# Tuning a minibinder against an actinomycete 3D domain-containing protein

The binder covers a largely β-sheet surface on a 3D domain-containing protein from Actinomycetes. This surface offers an exposed strand edge, a patch of tyrosine and aliphatic side chains, and several flanking loops.

Target sequence: MAGAVAYRAFRNGQALQWISDWGQPTLTVTDNNPCQNANYQLYAMSDPSGSEPSIGQISTAYRVGSDGKLAPWSLPKGTVLNYRVTSYNDTGQTALGYNAGSGFCAVDARNIPWGTRFTVPGYGSCYAADIGSWIKDDIVDVWLPGNQANDWGIQRLNLVVS

Starting minibinder, 78 residues: MKGLKVEKYQVSPFTQVLIFSRENAKKIVYEVIEVNSEDGTVNLVTIVIDREKGTNTLKVEALEGVTVEEIKKIIEAV

The two are predicted to dock like this:
Amino acid sequence: MAGAVAYRAFRNGQALQWISDWGQPTLTVTDNNPCQNANYQLYAMSDPSGSEPSIGQISTAYRVGSDGKLAPWSLPKGTVLNYRVTSYNDTGQTALGYNAGSGFCAVDARNIPWGTRFTVPGYGSCYAADIGSWIKDDIVDVWLPGNQANDWGIQRLNLVVS
Amino acid sequence: MKGLKVEKYQVSPFTQVLIFSRENAKKIVYEVIEVNSEDGTVNLVTIVIDREKGTNTLKVEALEGVTVEEIKKIIEAV
Repeated sequence: MAGAVAYRAFRNGQALQWISDWGQPTLTVTDNNPCQNANYQLYAMSDPSGSEPSIGQISTAYRVGSDGKLAPWSLPKGTVLNYRVTSYNDTGQTALGYNAGSGFCAVDARNIPWGTRFTVPGYGSCYAADIGSWIKDDIVDVWLPGNQANDWGIQRLNLVVS
Repeated sequence: MKGLKVEKYQVSPFTQVLIFSRENAKKIVYEVIEVNSEDGTVNLVTIVIDREKGTNTLKVEALEGVTVEEIKKIIEAV
């Protein structure tokens, strides 16, 4: 991938490996302690010192179910998720290396694949690119500037995958 | 092709995935052909679920020397 200086593998949003030696024609990742329902995503990483973080998946995301069955892992367009939506205003980079800002959200990557775009009533479009220690299960954390984040509160909403 | 299972998926308007699998008591081997018809890329993804070692291994490589059209013919035949 152009601009890539490393590759990172994630299982359910948790980093498995950081592969710093780019230039290989084949990327191999081993999960030595797999869990049930393991969702794998592999990303090319741009310069981590951050002149222009550009992250792209190098393959389709895959789910290995508890029975060992493999399938591509994505949420279909139109999927409705009834979720508790909170907000945050932290600065810095999201888990995928974007600058945190309007239109990004933190998700539980066990349930919502990073890269998913969905509509949040009263907010707009959200791109799943971040994590948080309390963003688990049916919680999504949308980015809002300053006091707008404080005013959002907690809302249970039907999110629609785009 | 005894013991070989094949499944196909349309992941997006431009990305199709063909999954071949073989299994014994110790492991499941998945060989996955990903084709993106928008940019013409074809990847081979190999995923091994090793029950004896307790590991999952994923390997991704670009397939050279094949075209999207050749792979689509195989997909249509499945």

The binder's fifth strand pairs with the target's edge through backbone hydrogen bonds to target Leu27, Val29 and Asp31, while its other strands lie over target Tyr62, Leu70 and Pro72. All structures here are computed, and each effect comes from comparing predicted interfaces, with nothing measured.

Each variant is made from, and compared with, the best design so far, called the template. Residues belong to the binder unless identified as the target's.

## I19W + N43L

Ile19, on the second strand, packs against target Leu70, while Asn43, on the fourth, only grazes target Ile58. The pair is predicted to be harmless, with no real gain, so the template stays.

Trp19 spreads over target Tyr62, Leu70, Ala71 and Pro72, and Leu43 meets target Ser59. However, Val17, Val45 and Val60 lose contacts, which may cancel out the larger ring's contribution.

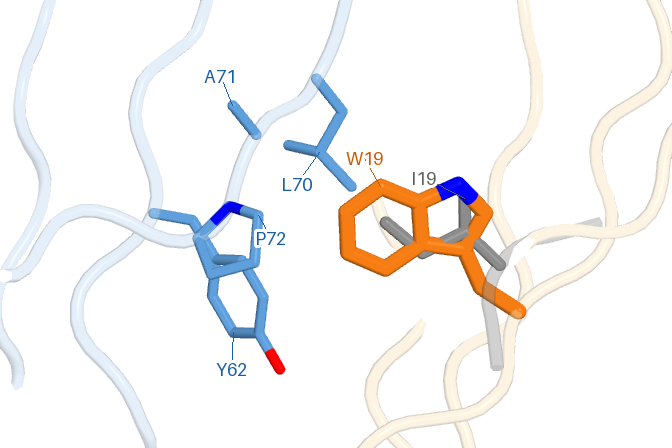
I19W beside target Tyr62, Leu70, Ala71 and Pro72, with the old side chain gray, the new one orange and target residues blue. Here and below, any dashes link polar atoms that lie close in one sampled model; a bond that most other predictions lack is treated as absent in the text.

## Y30D

Tyr30, on the third strand, rests on target Lys69 and Leu70 and hydrogen-bonds to the backbone of target Gly68 and Leu70. The substitution is predicted to be harmful and is dropped.

Asp30 keeps only the contact with target Leu70, and Glu34 loses some of its hold nearby. A short carboxylate beside a leucine may give up water without finding a partner to compensate.

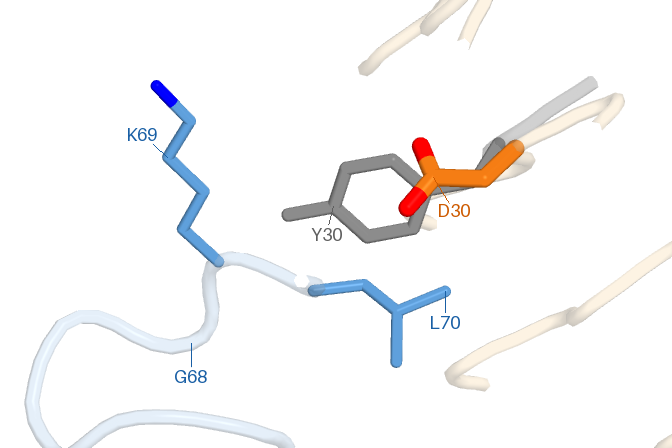
Y30D with target Gly68, Lys69 and Leu70.

## T15A + K59R

Thr15 brushes target Thr60, and Lys59, on the pairing strand, lies against target Thr26. Predicted binding is essentially unchanged, and neither substitution is kept.

Ala15 has no lasting contact, while Arg59 sits on target Thr26 as lysine does. Glu61 loses its hydrogen bond to that threonine. Exchanging one long cation for another seems to change little here.

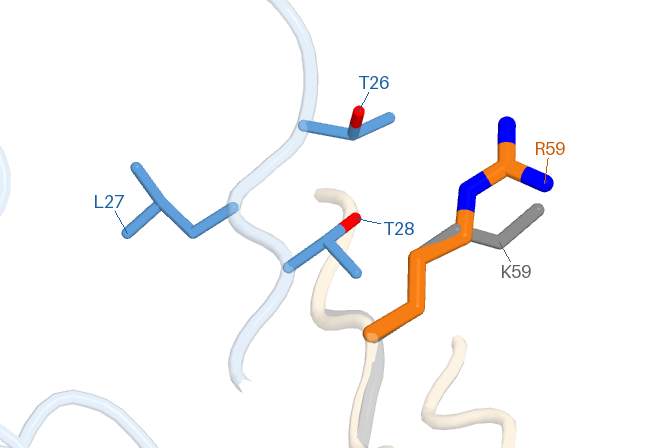
K59R with target Thr26, Leu27 and Thr28.

## V17A + Y30D

Val17 packs on target Pro72, and Tyr30 holds the target's Gly68–Leu70 stretch. This variant is expected to be a much weaker binder and is discarded.

No reliable binding arrangement emerges, so new contacts cannot be described. Since Y30D alone costs less, trimming Val17 probably adds to the damage, at least alongside the aspartate.

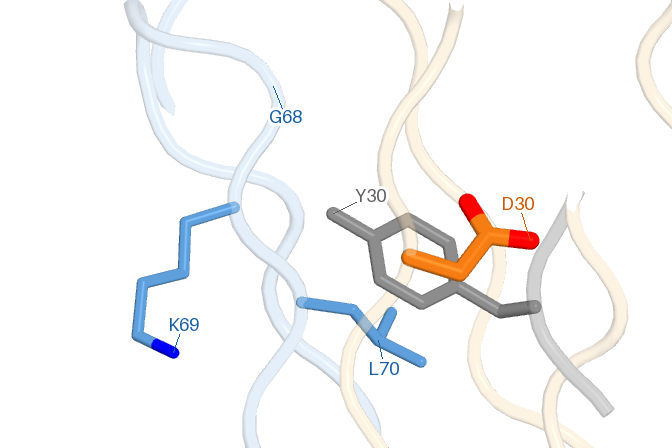
Y30D near target Gly68, Lys69 and Leu70, with the variant superimposed on the earlier design's pose.

## Y30F + L58A

Tyr30 uses its hydroxyl to bond to the target backbone. Leu58 pairs its backbone with target Val29 and packs its side chain on target Tyr40. Together the substitutions are predicted to be very harmful, and the template stands.

Phe30 keeps the packing but cannot form the hydrogen bonds. Ala58 keeps the strand pairing but no longer reaches target Tyr40. An underfilled hydrophobic site is a plausible cause, though the two effects cannot be separated.

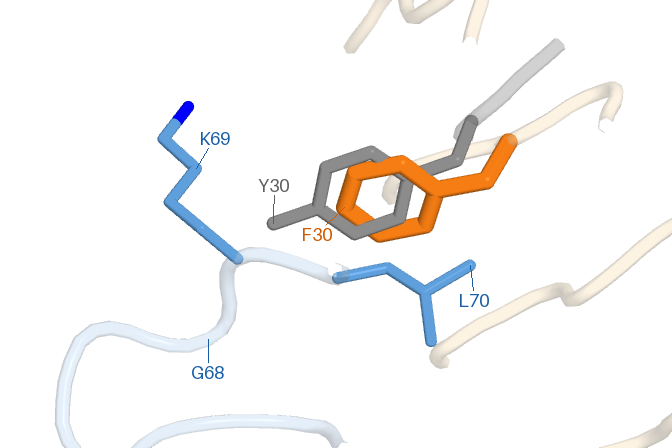
Y30F with target Gly68, Lys69 and Leu70.

## Y30A

This substitution removes the whole ring that Tyr30 lays against target Lys69 and Leu70, along with its hydrogen bonds. It is predicted to be harmless, but brings no advantage and is not adopted.

Ala30 hardly reaches target Leu70, and Ile19 and Ile28 also lose contacts. The contacts don't explain this tolerance. It does suggest that Y30D suffers more from adding aspartate than from removing tyrosine.

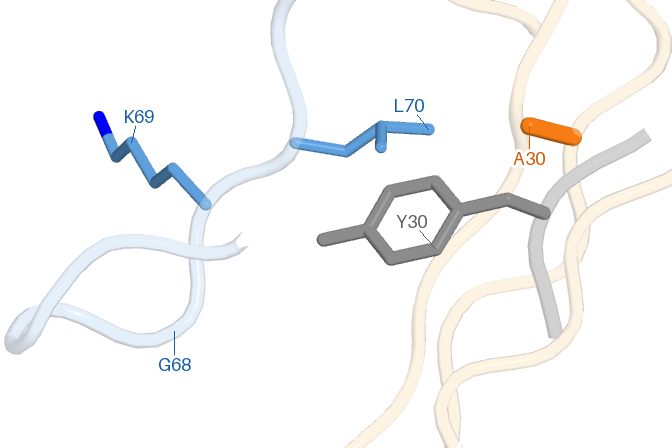
Y30A with target Gly68, Lys69 and Leu70.

## L58F

Leu58 points from the pairing strand toward target Tyr40. With phenylalanine there, the variant is expected to bind about as well as the template, which is retained.

Phe58 preserves both the backbone bond to target Val29 and the packing on target Tyr40, though Val45, Ile47 and Asn56 each lose a contact. The site apparently accepts another bulky hydrophobe without rewarding the extra size.

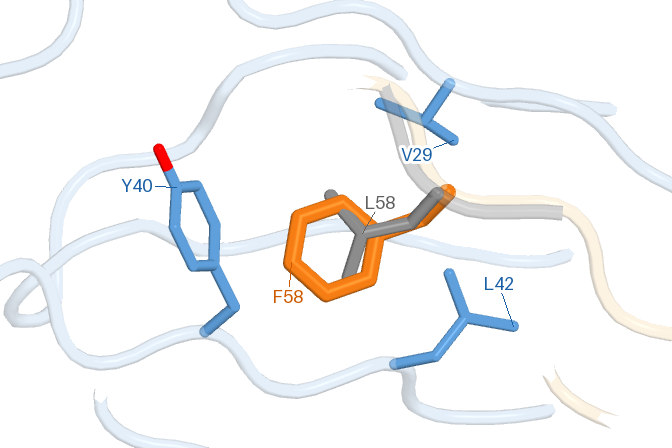
L58F with target Val29, Tyr40 and Leu42.

## Y30F + E34L

Both residues make polar contacts from the third strand: Tyr30 with the target backbone, and Glu34 with target Tyr62 and the backbone of target Thr60. Glu34 also packs against both and target Ser59. A far weaker binder is expected, so the pair is rejected.

Phe30 still packs, but Leu34 touches only target Thr60, and neither side chain can hydrogen-bond. Because position 30 tolerates alanine, losing the glutamate is the likelier cause, although neither substitution is tested alone.

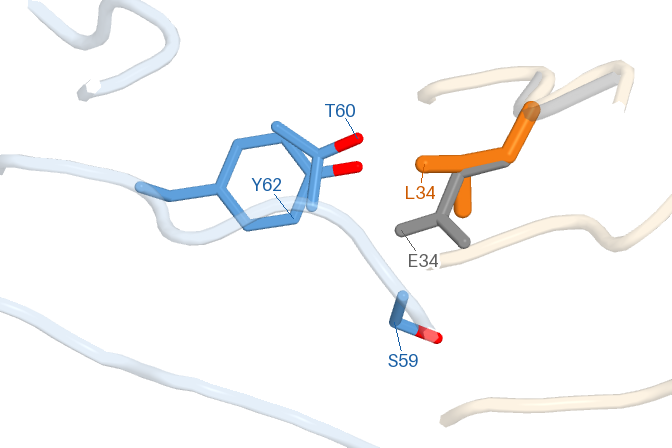
E34L near target Ser59, Thr60 and Tyr62, with the old binder superimposed on the new pose.

## Y9G + Y30V

Tyr9, on the first strand, covers target Pro72, near where Tyr30 meets target Lys69 and Leu70. The combination is predicted to be severely harmful and is not kept.

Gly9 has no stable contact, and Val30 reaches only target Leu70. Aromatic rings stack well on proline, and glycine tends to destabilize strands, so Y9G could be costly in two ways, though valine may share the blame.

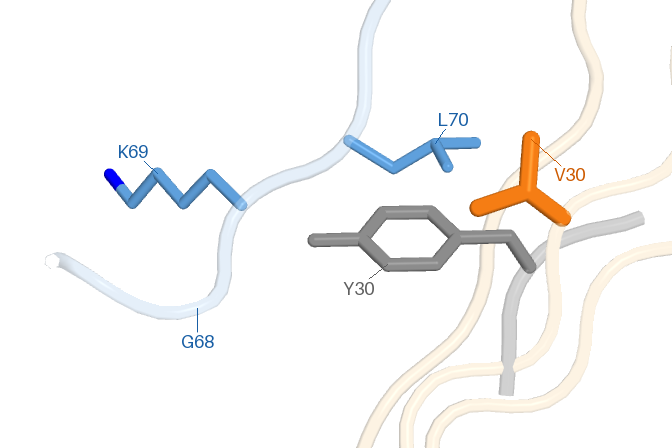
Y30V with target Gly68, Lys69 and Leu70.

## N43L + N56R

Asn43 is barely in contact with target Ile58. Asn56 pairs with the backbone of target Asp31, packs on target Pro34 and Tyr40, and hydrogen-bonds to that tyrosine. This pair is predicted to be helpful and becomes the new template.

Arg56 keeps all those interactions, adding packing on target Val64 and a hydrogen bond to the backbone of target Cys35. Leu43 touches target Met1. Arginine's long chain and terminal donors seem well suited to this mixed surface, but the gain belongs to the pair.

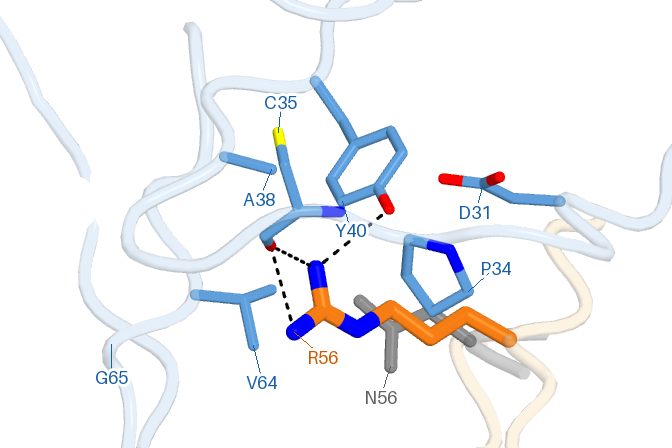
N56R among target Asp31, Pro34, Cys35, Ala38, Tyr40, Val64 and Gly65.

## T57V + L58N

Thr57 hydrogen-bonds to target Thr30, and Leu58 engages target Val29 and Tyr40. The variant is expected to be a much weaker binder and is set aside.

The binder shifts position. Val57 now meets target Tyr40, Asn58 only skims the strand edge, and the backbone bonds to target Val29 and Asp31 disappear. Removing a hydroxyl from a polar contact while putting an amide into a hydrophobic site probably disrupts the pairing.

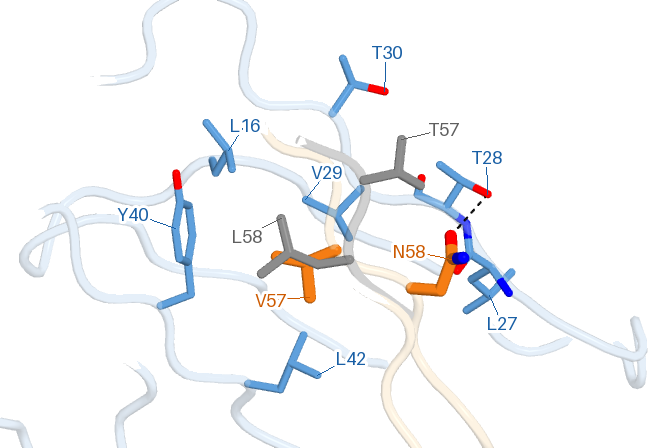
T57V + L58N with target Leu16, Leu27, Thr28, Val29, Thr30, Tyr40 and Leu42.

## V45R + A62I

In the current template, Val45 packs on target Leu42, and Ala62, late in the fifth strand, touches target Met1. Changing both is predicted to be harmful, so neither is carried forward.

Arg45 trades target Leu42 for packing on target Tyr62 and a hydrogen bond to target Ser59. Ile62 only brushes target Ala4, Tyr7 and Pro25. A charge in the hydrophobic patch may be the problem, or isoleucine may fit poorly.

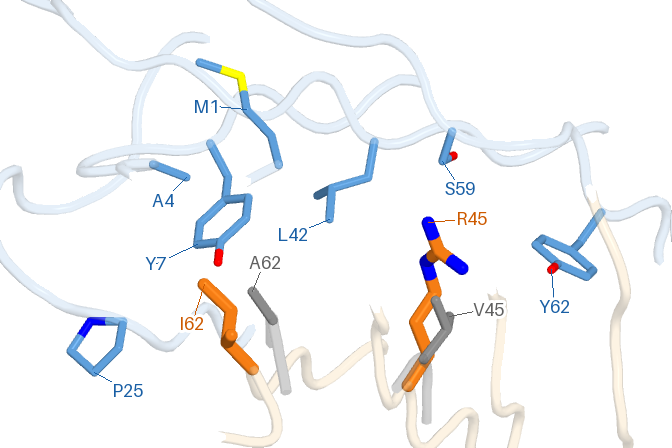
V45R + A62I with target Met1, Ala4, Tyr7, Pro25, Leu42, Ser59 and Tyr62.

## A62L

Ala62 offers only a methyl group to target Met1. Leucine here is expected to give a stronger binder, and this variant becomes the template.

Leu62 packs on target Ala4, and its backbone hydrogen-bonds to target Tyr7. Nearby, Glu64 engages target Gly3, though Arg56 loses its bond to target Cys35. The larger hydrophobe likely extends the interface toward the target's N-terminus. Branching farther from the backbone may help it fit better than isoleucine does.

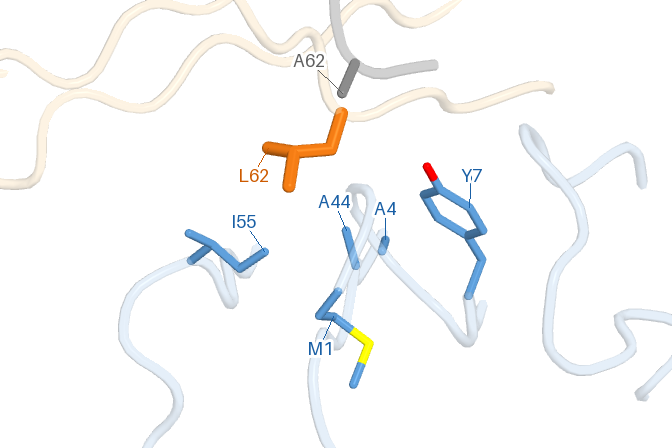
A62L with target Met1, Ala4, Tyr7, Ala44 and Ile55.

## E7D + Y30R

Glu7 lies at the fringe of target Leu70, which Tyr30 both packs against and hydrogen-bonds to. The prediction is that this pair is strongly harmful, and it is dropped.

Asp7 makes no steady contact. Arg30 still bonds to the backbone of target Gly68 and touches target Leu70, but loses the other tyrosine interactions. As with aspartate, a charge may be unwelcome here, particularly a positive one near target Lys69. A contribution from E7D cannot be excluded.

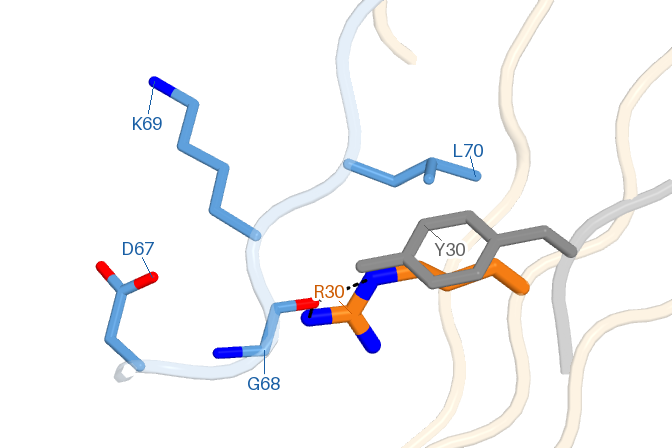
Y30R with target Asp67, Gly68, Lys69 and Leu70.

## L58M

Leu58 now packs on both target Val29 and Tyr40. The methionine variant is expected to be a weaker binder, so leucine stays.

Met58 holds the backbone bond but loses both side-chain contacts, and neighboring Thr57, Val60 and Glu61 each lose an interaction. Hydrophobicity alone seems insufficient: a slim, flexible chain may fill this site less well than leucine or phenylalanine.

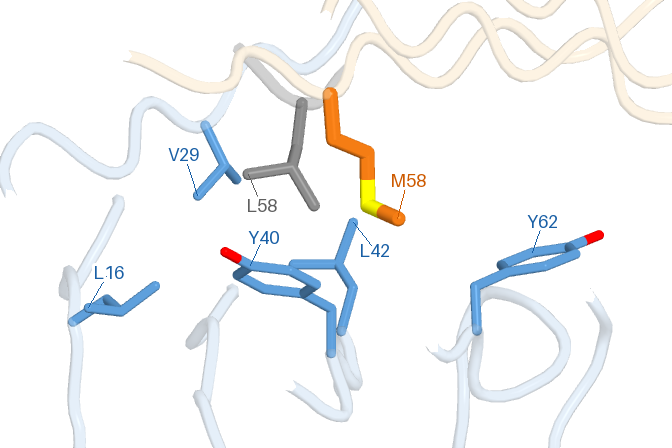
L58M with target Leu16, Val29, Tyr40, Leu42 and Tyr62.

## I28N + K59V

Ile28 rests on target Gly68, and Lys59 on target Thr26. These substitutions are predicted to be helpful, and both enter the template.

Asn28 only grazes target Gly68 and Lys69, while Val59 packs on target Thr28. Elsewhere, Glu23 forms a salt bridge with target Lys69, Arg56 regains target Cys35, and Ile19 moves from target Leu70 to Pro72. Valine favors β-strands and may steady the pairing, but either substitution could account for the gain.

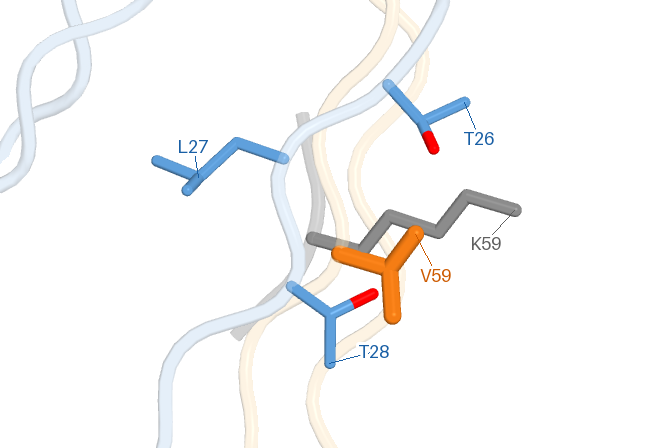
K59V with target Thr26, Leu27 and Thr28.

## L62K

In this template, Leu62 packs on target Tyr7 and Ile55, and its backbone bonds to that tyrosine. Lysine is predicted to be very harmful and is rejected.

Lys62 finds no lasting partner, and Val17, Val45 and Thr55 lose contacts too. A charged tip is probably a poor match for this nonpolar site, consistent with the benefit of leucine.

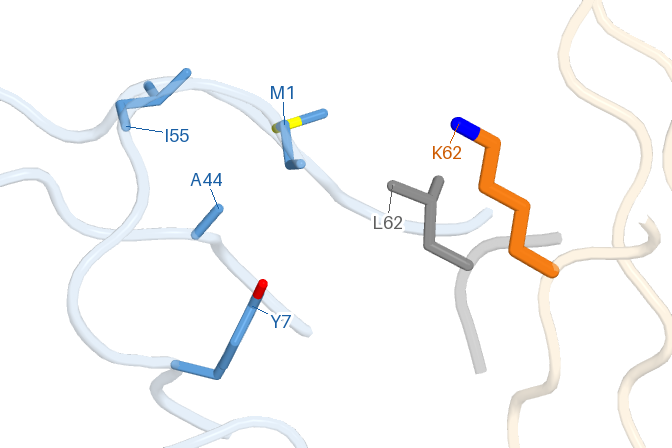
L62K with target Met1, Tyr7, Ala44 and Ile55.

## N36S + L58F

Asn36 lightly touches target Gln57, while Leu58 now sits against target Val29, Tyr40 and Leu42. The pair is predicted to be harmless but no better, leaving the template as it is.

Ser36 has no steady contact. Phe58 keeps the strand pairing and packs on target Val29 and Tyr40, but not target Leu42. Asp39 and Thr41 gain hydrogen bonds to target Gln57, perhaps offsetting the lost packing.

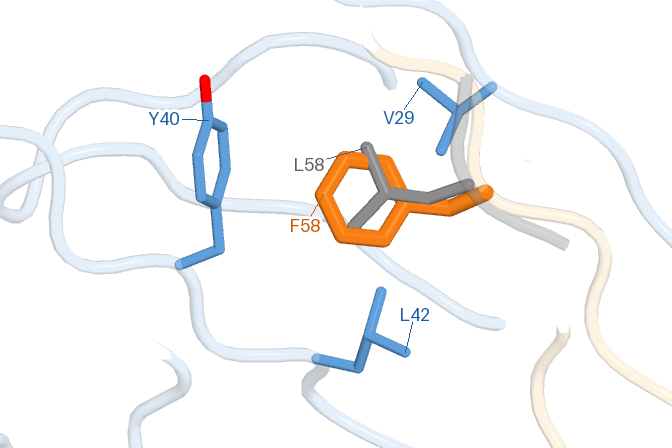
L58F with target Val29, Tyr40 and Leu42.

## The best design overall

The best design carries I28N + N43L + N56R + K59V + A62L. It is expected to be a much stronger binder than the starting design, and its interface is modelled with confidence.

Final sequence: MKGLKVEKYQVSPFTQVLIFSRENAKKNVYEVIEVNSEDGTVLLVTIVIDREKGTRTLVVELLEGVTVEEIKKIIEAV

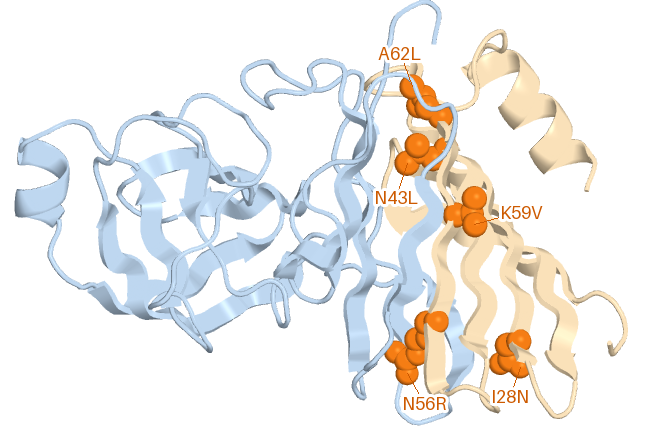
The whole final complex, with the target pale blue, the binder pale orange and side chains that differ from the start as orange spheres.

## What this target wants from a binder

The predictions favor an interface built on the fifth strand, with positions 56, 58 and 60 paired to target Asp31, Val29 and Leu27. Position 58 does best with leucine or phenylalanine against target Tyr40, and position 62 with leucine against target Tyr7 and Ile55. Arginine at 56 and valine at 59 also fit, though each improves the prediction only as part of a pair. Thr57 supplies a hydrogen bond to target Thr30.

On the other strands, the predictions support keeping Glu34 as a hydrogen-bond acceptor for target Thr60 and Tyr62, along with nonpolar packing from Tyr9, Val17 and Val45. That evidence comes from combined substitutions. Position 30 accepts tyrosine or alanine, despite tyrosine's extensive contacts.

The clearest things to avoid are aspartate at 30, methionine at 58 and lysine at 62, each predicted to be harmful alone. Alanine or asparagine at 58, and arginine at 30 or 45, are also suspect.